A minibinder for a cystatin domain, one mutant at a time

A leucine on a loop of the target, a cystatin domain-containing protein, offered this 92-residue minibinder both a greasy side chain to lean on and a backbone to hydrogen-bond with. Every structure and every change in binding described here was computed, not measured.

Target sequence: MEPTIPGEFVKERPADDGIQKIADKVKVAVEEQSGRKFTEFKAIAFRSQVVAGVNYIIKVCVGHGKNDYIMLRVFENLDGEVTLTSYELDKKKDDPIEVSD

Starting binder: SYEELLRNVENLSERDEDRVFRRFFRYYRRNLRNVKRFLPELSEEEAERTAFNLVFYSEIAAFIKSPEAKRKREEKFAKRAKRELEKARRAQ

This is the structural model for those sequences.
Amino acid sequence: MEPTIPGEFVKERPADDGIQKIADKVKVAVEEQSGRKFTEFKAIAFRSQVVAGVNYIIKVCVGHGKNDYIMLRVFENLDGEVTLTSYELDKKKDDPIEVSD
Amino acid sequence: SYEELLRNVENLSERDEDRVFRRFFRYYRRNLRNVKRFLPELSEEEAERTAFNLVFYSEIAAFIKSPEAKRKREEKFAKRAKRELEKARRAQ
Repeated sequence: MEPTIPGEFVKERPADDGIQKIADKVKVAVEEQSGRKFTEFKAIAFRSQVVAGVNYIIKVCVGHGKNDYIMLRVFENLDGEVTLTSYELDKKKDDPIEVSD
Repeated sequence: SYEELLRNVENLSERDEDRVFRRFFRYYRRNLRNVKRFLPELSEEEAERTAFNLVFYSEIAAFIKSPEAKRKREEKFAKRAKRELEKARRAQ
């Protein structure tokens, strides 16, 4: 494994309970901004970037269809506040988690 | 707020400097946990330096104009952070 440079996004990893909690904190914001309601909201994978805090990009499964995945960009500051930065809808399970905008 | 404190770093008394350091150390400790979690391949010293640099340059150094004053404050904060981290380790 090549070493990760501090301040860059780490390679994609499976989501865990901690990442699910981060996703859950922005679920309402995503629903409000997108006009969608998510009965399923399961984080499956993520990338992270340590800054003064952590930037996350989280792939979330929101249904059983081919295009029922979303990407969440989230910032957790050093006081533990979690903010939705942006999101992308209608992603596929195997879509790579892209860092660039 | 932390941002208000940073705006006045140049004019801080020793008492106010101590308050800024205590807040900085809290953020440094939290960021060290993040570094260890997401960059587990780093040695203890590398993790500490990484966590320190990310917090110091993001939160403090932008308000210090002089290169000499910046270097002096970096050294002072690094020395205090190391002492506090060692105290926390011994208290476990």

That leucine was Leu78. Tyr27, Arg30 and Asn31, on the binder's second helix, gathered around it, and the first two also reached target Asp79. Farther along, binder Phe38 lay against the target's strands, while Leu54 on the third helix covered target Val50 and Val51. This design was the first running best.

With N31H, the binder likely ranked far below the running best. Asn31 had hydrogen-bonded to the backbone of target Val51 and Gly53 while touching Leu78, and with histidine no reliable bound arrangement emerged. A compact amide probably fitted this backbone in a way the larger ring could not.

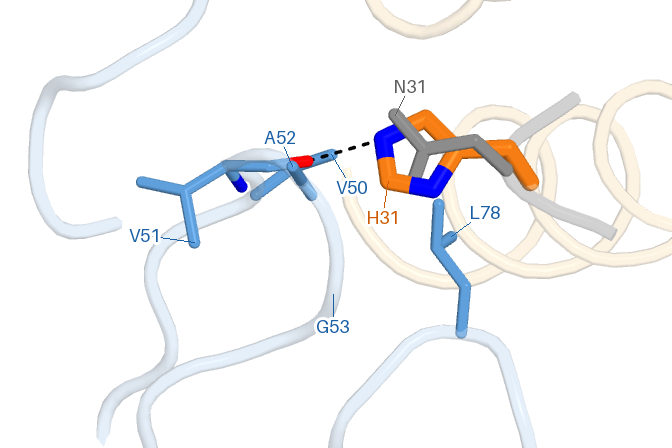
N31H, with the old side chain in gray, the new one in orange, and target Val50, Val51, Ala52, Gly53 and Leu78 in blue. Each close-up shows one of several predicted models, with close polar atoms joined by dashes; a bond that most other predictions lack is treated as absent in the text.

The next mutant carried E59P, and predicted binding rose. Glu59, on the third helix, had only grazed target Ala52, and proline made no lasting contact. Elsewhere, binder Tyr2 settled against target Ala52 and Leu78, and binder Arg37 lost its salt bridge to target Asp16. Proline tends to disturb helices, so the gain may have been indirect. This became the running best.

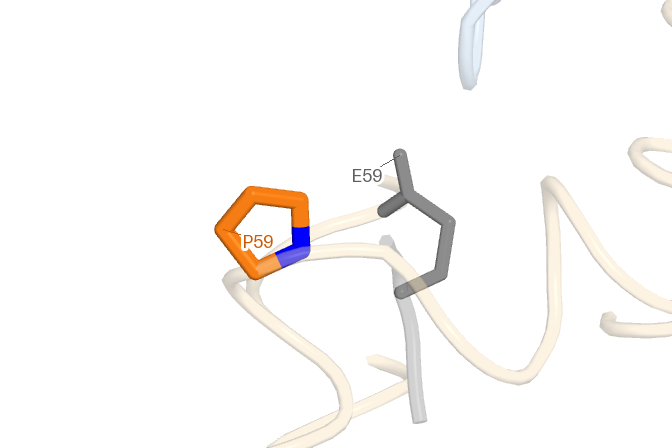
E59P, with the old binder laid onto the new pose.

With F38Q and E74S together, the modelled complex held about as before. Phe38 had rested on target Phe46, Ser48, Val50, Val54 and Tyr56. Glutamine kept Val50 and hydrogen-bonded to target Arg13 and Ser48, perhaps trading packing for polar bonds. Position 74, on the fourth helix, had no lasting contact either way. Like all ties, this mutant was set aside.

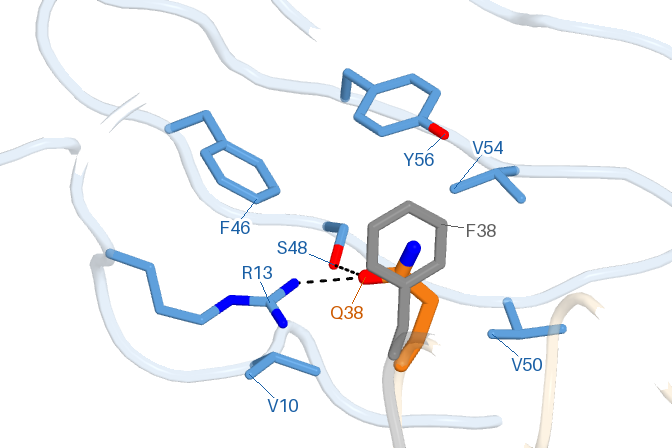
F38Q among target Arg13, Phe46, Ser48, Val50, Val54 and Tyr56.

S1T appeared inconsequential for predicted binding. The binder's first residue lost its faint touch on target Asp79, and Tyr2 came away from target Ala52 and Leu78, suggesting that these contacts were worth little.

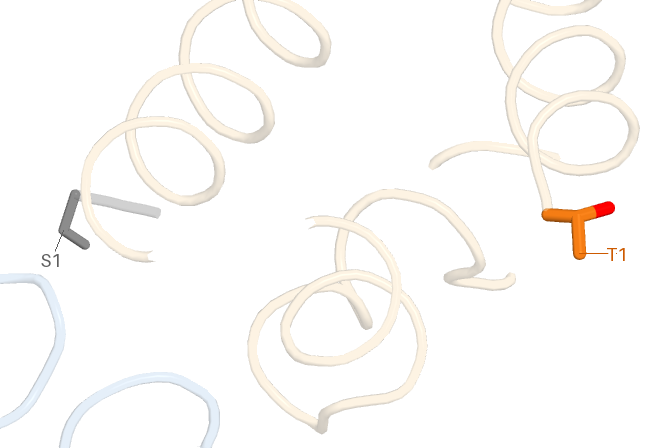
S1T, with the old binder laid onto the new pose.

The short version for Y2H with R37E: likely no change. Histidine on the first helix gave up the tyrosine's packing. Arg37, on the second, had merely skimmed target Arg13, Gly18, Ile19 and Tyr56, and glutamate only brushed Arg13, apparently too lightly for the opposite charges to help.

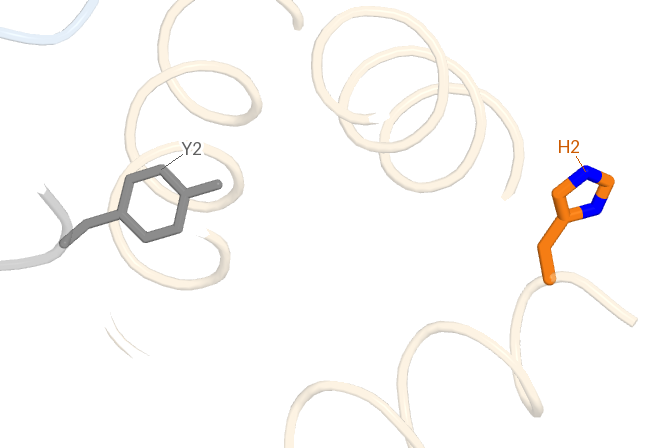
Y2H, with the old binder superimposed on the new pose.

With Y2F, the binder likely ranked alongside the running best. The ring remained, but its contacts with target Ala52 and Leu78 did not. Binder Tyr57 meanwhile met target Glu2, to no net benefit.

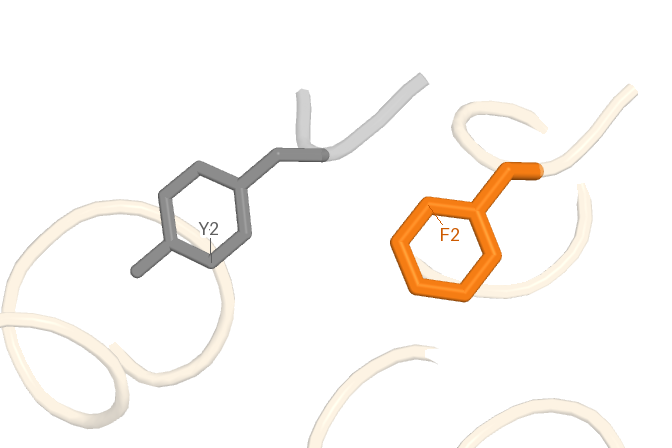
Y2F, with the old binder laid onto the new pose.

Y2M was tried, and modelled binding held steady. Flexible methionine found no stable place on the target either, so position 2 did not seem to need an aromatic ring.

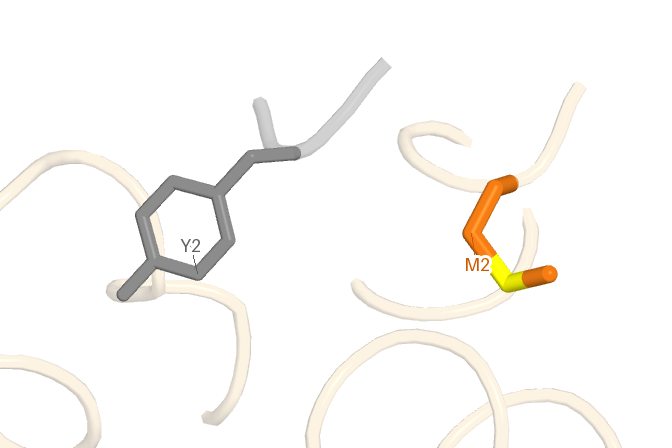
Y2M, with the old binder superimposed on the new pose.

Owing to Y2M and L54Y together, the predicted complex weakened. Methionine again stayed off the target, while Tyr54 kept target Val51 but lost Val50. Since Y2M alone had been neutral, L54Y was the probable cause; a broad, flat ring may fit these valines less snugly than leucine.

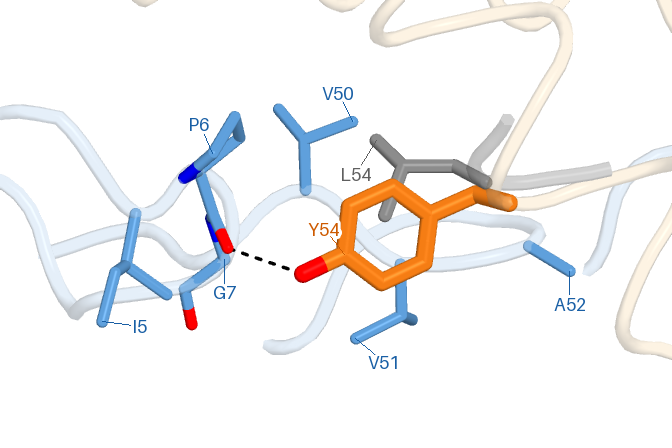
L54Y near target Ile5, Pro6, Val50, Val51 and Ala52.

P40Q with N53A appeared severely detrimental to predicted binding. Pro40, in the loop after the binder's second helix, had made no lasting contact, and Asn53, on the third, had just grazed target Pro3. Yet the mutant could not be placed on the target with confidence. The contacts did not explain this, and neither mutation could be singled out.

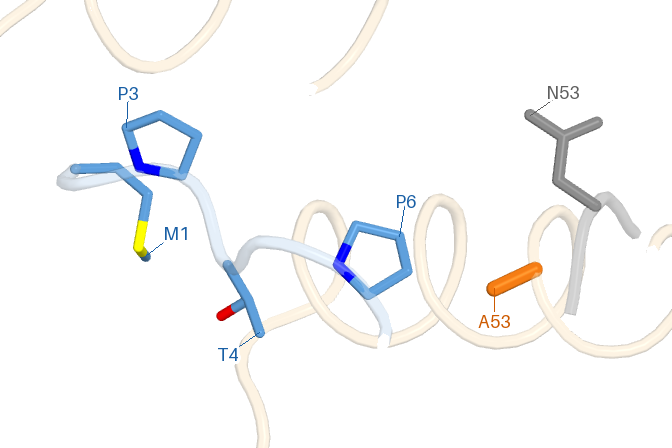
N53A near target Met1, Pro3, Thr4 and Pro6.

For R49F with Y57Q, the prediction in brief was worse binding. Neither third-helix position held onto the target before or after. Binder Tyr2 lost its packing, but that had been harmless in other mutants, so the cause remained unclear.

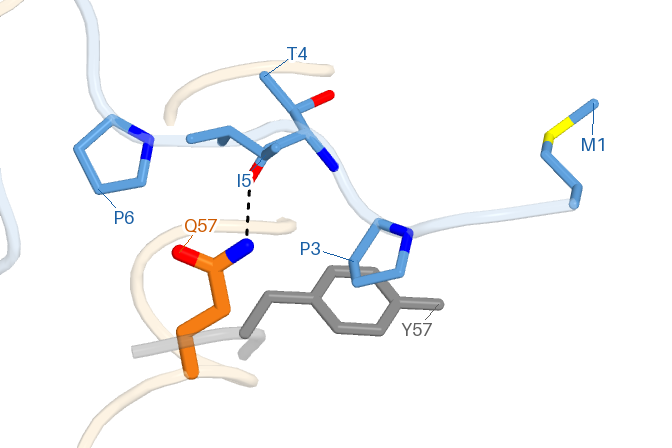
Y57Q near target Met1, Pro3, Thr4, Ile5 and Pro6.

With P40D alone, the binder likely fell far below the running best. No dependable complex was found, although Pro40 had not been an interface residue. Proline restricts the backbone, and here it may have shaped the loop that positions the two binding helices.

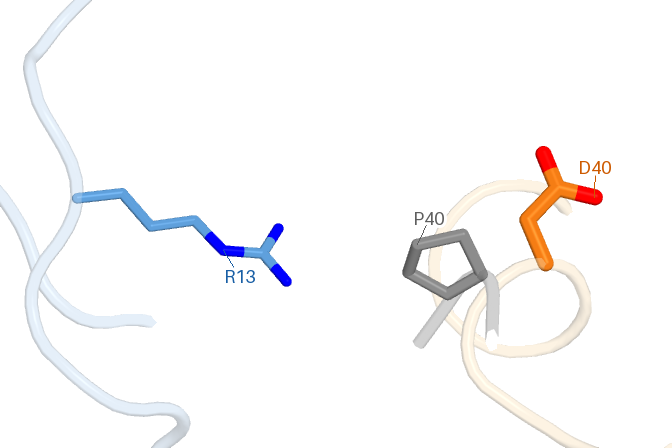
P40D laid onto the earlier design's pose, with target Arg13.

Next came Y27T with S58Y, and computed binding dropped. Threonine still touched target Leu78 but lost the tyrosine's packing and hydrogen bond with Asp79. Tyr58, on the third helix, made no lasting contact, like the serine before it. Binder Asn31 also lost its bond to target Gly53, Tyr2 let go, and Tyr57 met target Glu2. Shorter reach at 27 was a plausible cause, but so was added bulk at 58.

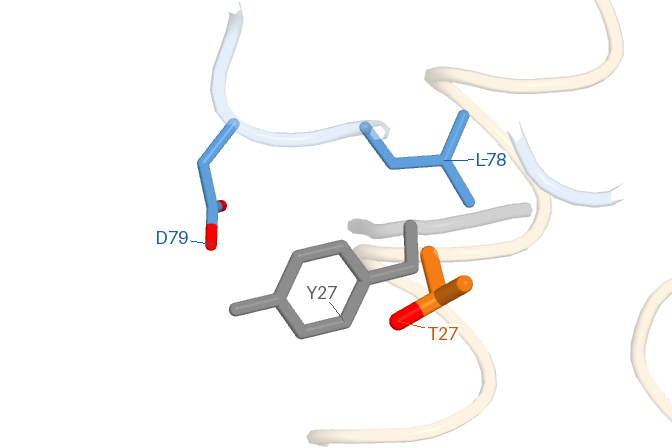
Y27T beside target Leu78 and Asp79.

After N34H and L54R, the modelled complex stayed about as strong. On the second helix, His34 kept the asparagine's contacts with target Val50 and Val54 and added Gly53. Arg54 kept target Val51 and exchanged Val50 for Pro6, while binder Arg37 regained its salt bridge to target Asp16. Gains may have offset losses.

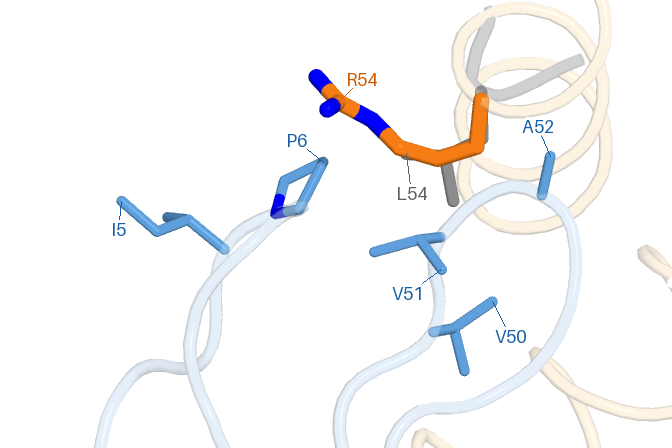
L54R among target Ile5, Pro6, Val50, Val51 and Ala52.

Y27W with P40I looked highly damaging to predicted binding. Tyr27 had engaged target Leu78 and Asp79, but the mutant gave no trustworthy structure for comparison. Losing Pro40 might have been enough, as with P40D, so tryptophan could not be judged separately.

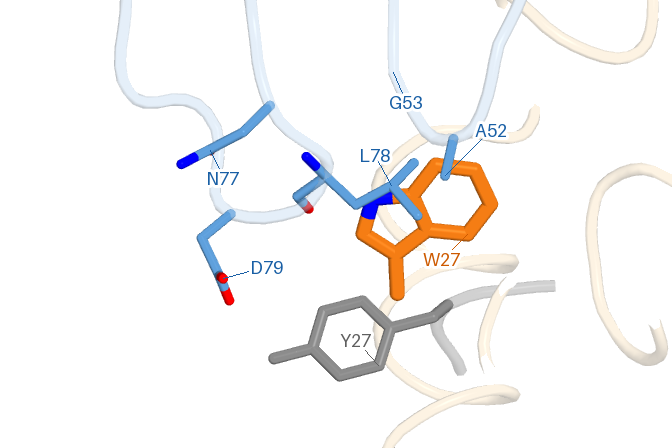
Y27W laid onto the earlier design's pose, near target Asn77, Leu78 and Asp79.

The short version for R30K with Y57Q: no expected change. Lysine reproduced the arginine's packing and backbone hydrogen bond at target Leu78, along with its salt bridge to Asp79, as another long, positive side chain might. Gln57 stayed off the target and Tyr2 again let go. This tie cast suspicion on R49F in the earlier pairing with Y57Q.

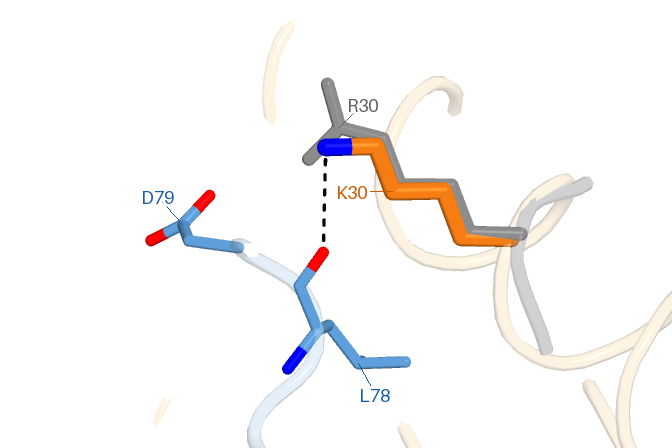
R30K beside target Leu78 and Asp79.

With S58A, the binder likely ranked above the running best. Serine had made no lasting contact, whereas alanine lightly touched target Ala52; Tyr2 lost its packing once more. Alanine favors helices and suits a nonpolar neighbor, either of which could have helped. This mutant, still carrying E59P, became the running best.

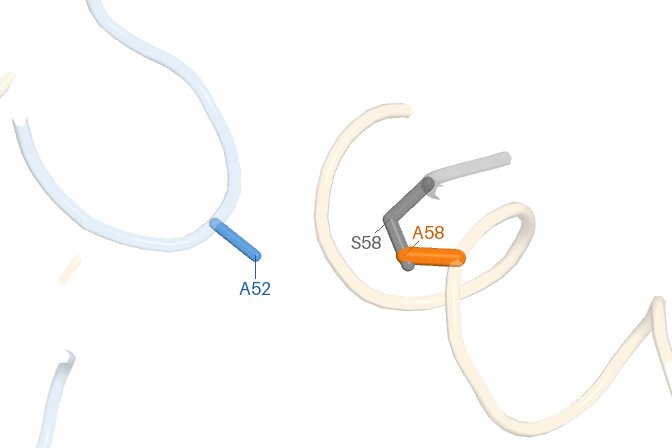
S58A beside target Ala52.

P59E and F63Y were tried together, and predicted binding rose. The restored glutamate grazed target Ala52 again, while position 63, also on the third helix, had no lasting contact with either ring. Removing proline may have steadied the helix, but introducing it had helped earlier, and neither mutation could take sole credit. Both were carried into the new running best.

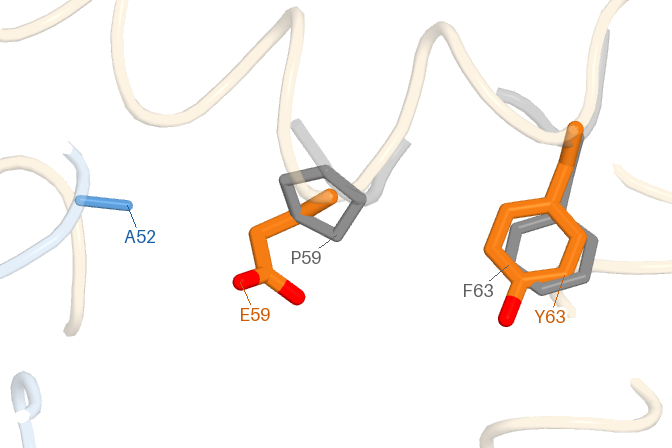
P59E and F63Y, with target Ala52.

Owing to L54V, the modelled complex weakened sharply. Valine touched target Val51 and Ala52 but no longer Val50, and binder Asn31 lost its bond to the target's Gly53 backbone. The shorter, branched side chain may have shifted how the helices sat.

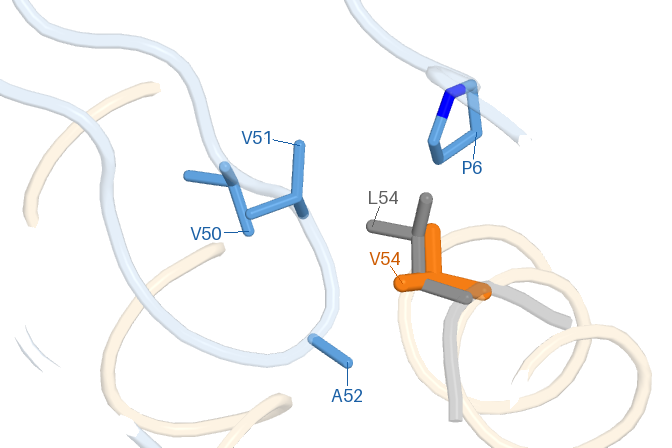
L54V among target Pro6, Val50, Val51 and Ala52.

R71N appeared strongly detrimental to computed binding. Neither residue at this fourth-helix position held onto the target, and binder Arg37 even regained its salt bridge to target Asp16. The contacts offered no explanation.

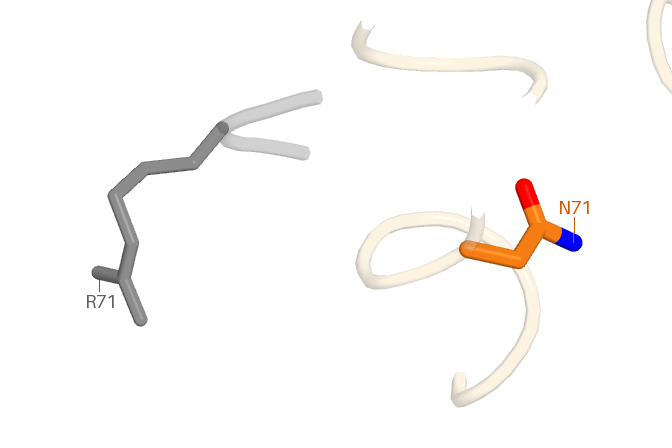
R71N, with the old binder laid onto the new pose.

The best design overall was the one that emerged from P59E with F63Y: SYEELLRNVENLSERDEDRVFRRFFRYYRRNLRNVKRFLPELSEEEAERTAFNLVFYAEIAAYIKSPEAKRKREEKFAKRAKRELEKARRAQ

With position 59 back to glutamate, it differed from the start only by S58A and F63Y. It was predicted to bind far better than the start, with a confidently modelled interface.

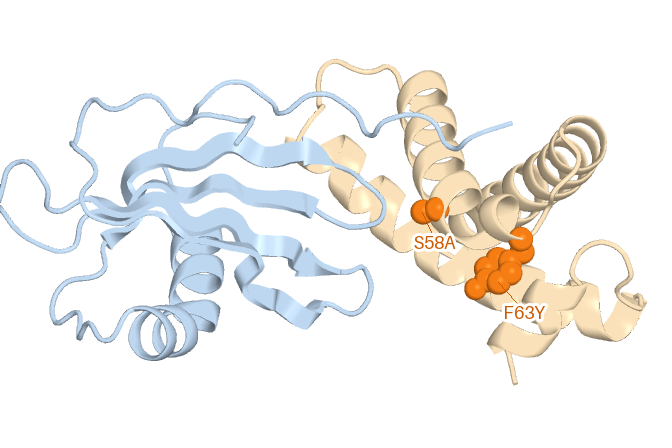
The final complex, with the target in pale blue, the binder in pale orange and the side chains that differ from the start as orange spheres.

The predictions favored an interface carried by binder positions 27, 30, 31, 34, 38 and 54. Around target Leu78 and Asp79, that meant tyrosine at 27 and a long, positive side chain at 30, with asparagine at 31 bonding to the backbone of target Val51 and Gly53. Over the strands, Asn34 and Phe38 served, though histidine and glutamine, respectively, were tolerated in paired mutants. At 54, leucine covered both target Val50 and Val51; valine and probably tyrosine were disfavored, and arginine broke even in its one test, alongside N34H.

Outside that core, the predictions favored a small alanine at 58 near target Ala52, with Glu59 and Tyr63 as a pair. They argued against histidine at 31 and against giving up Pro40 or swapping Arg71 for asparagine, even though neither of those two residues gripped the target.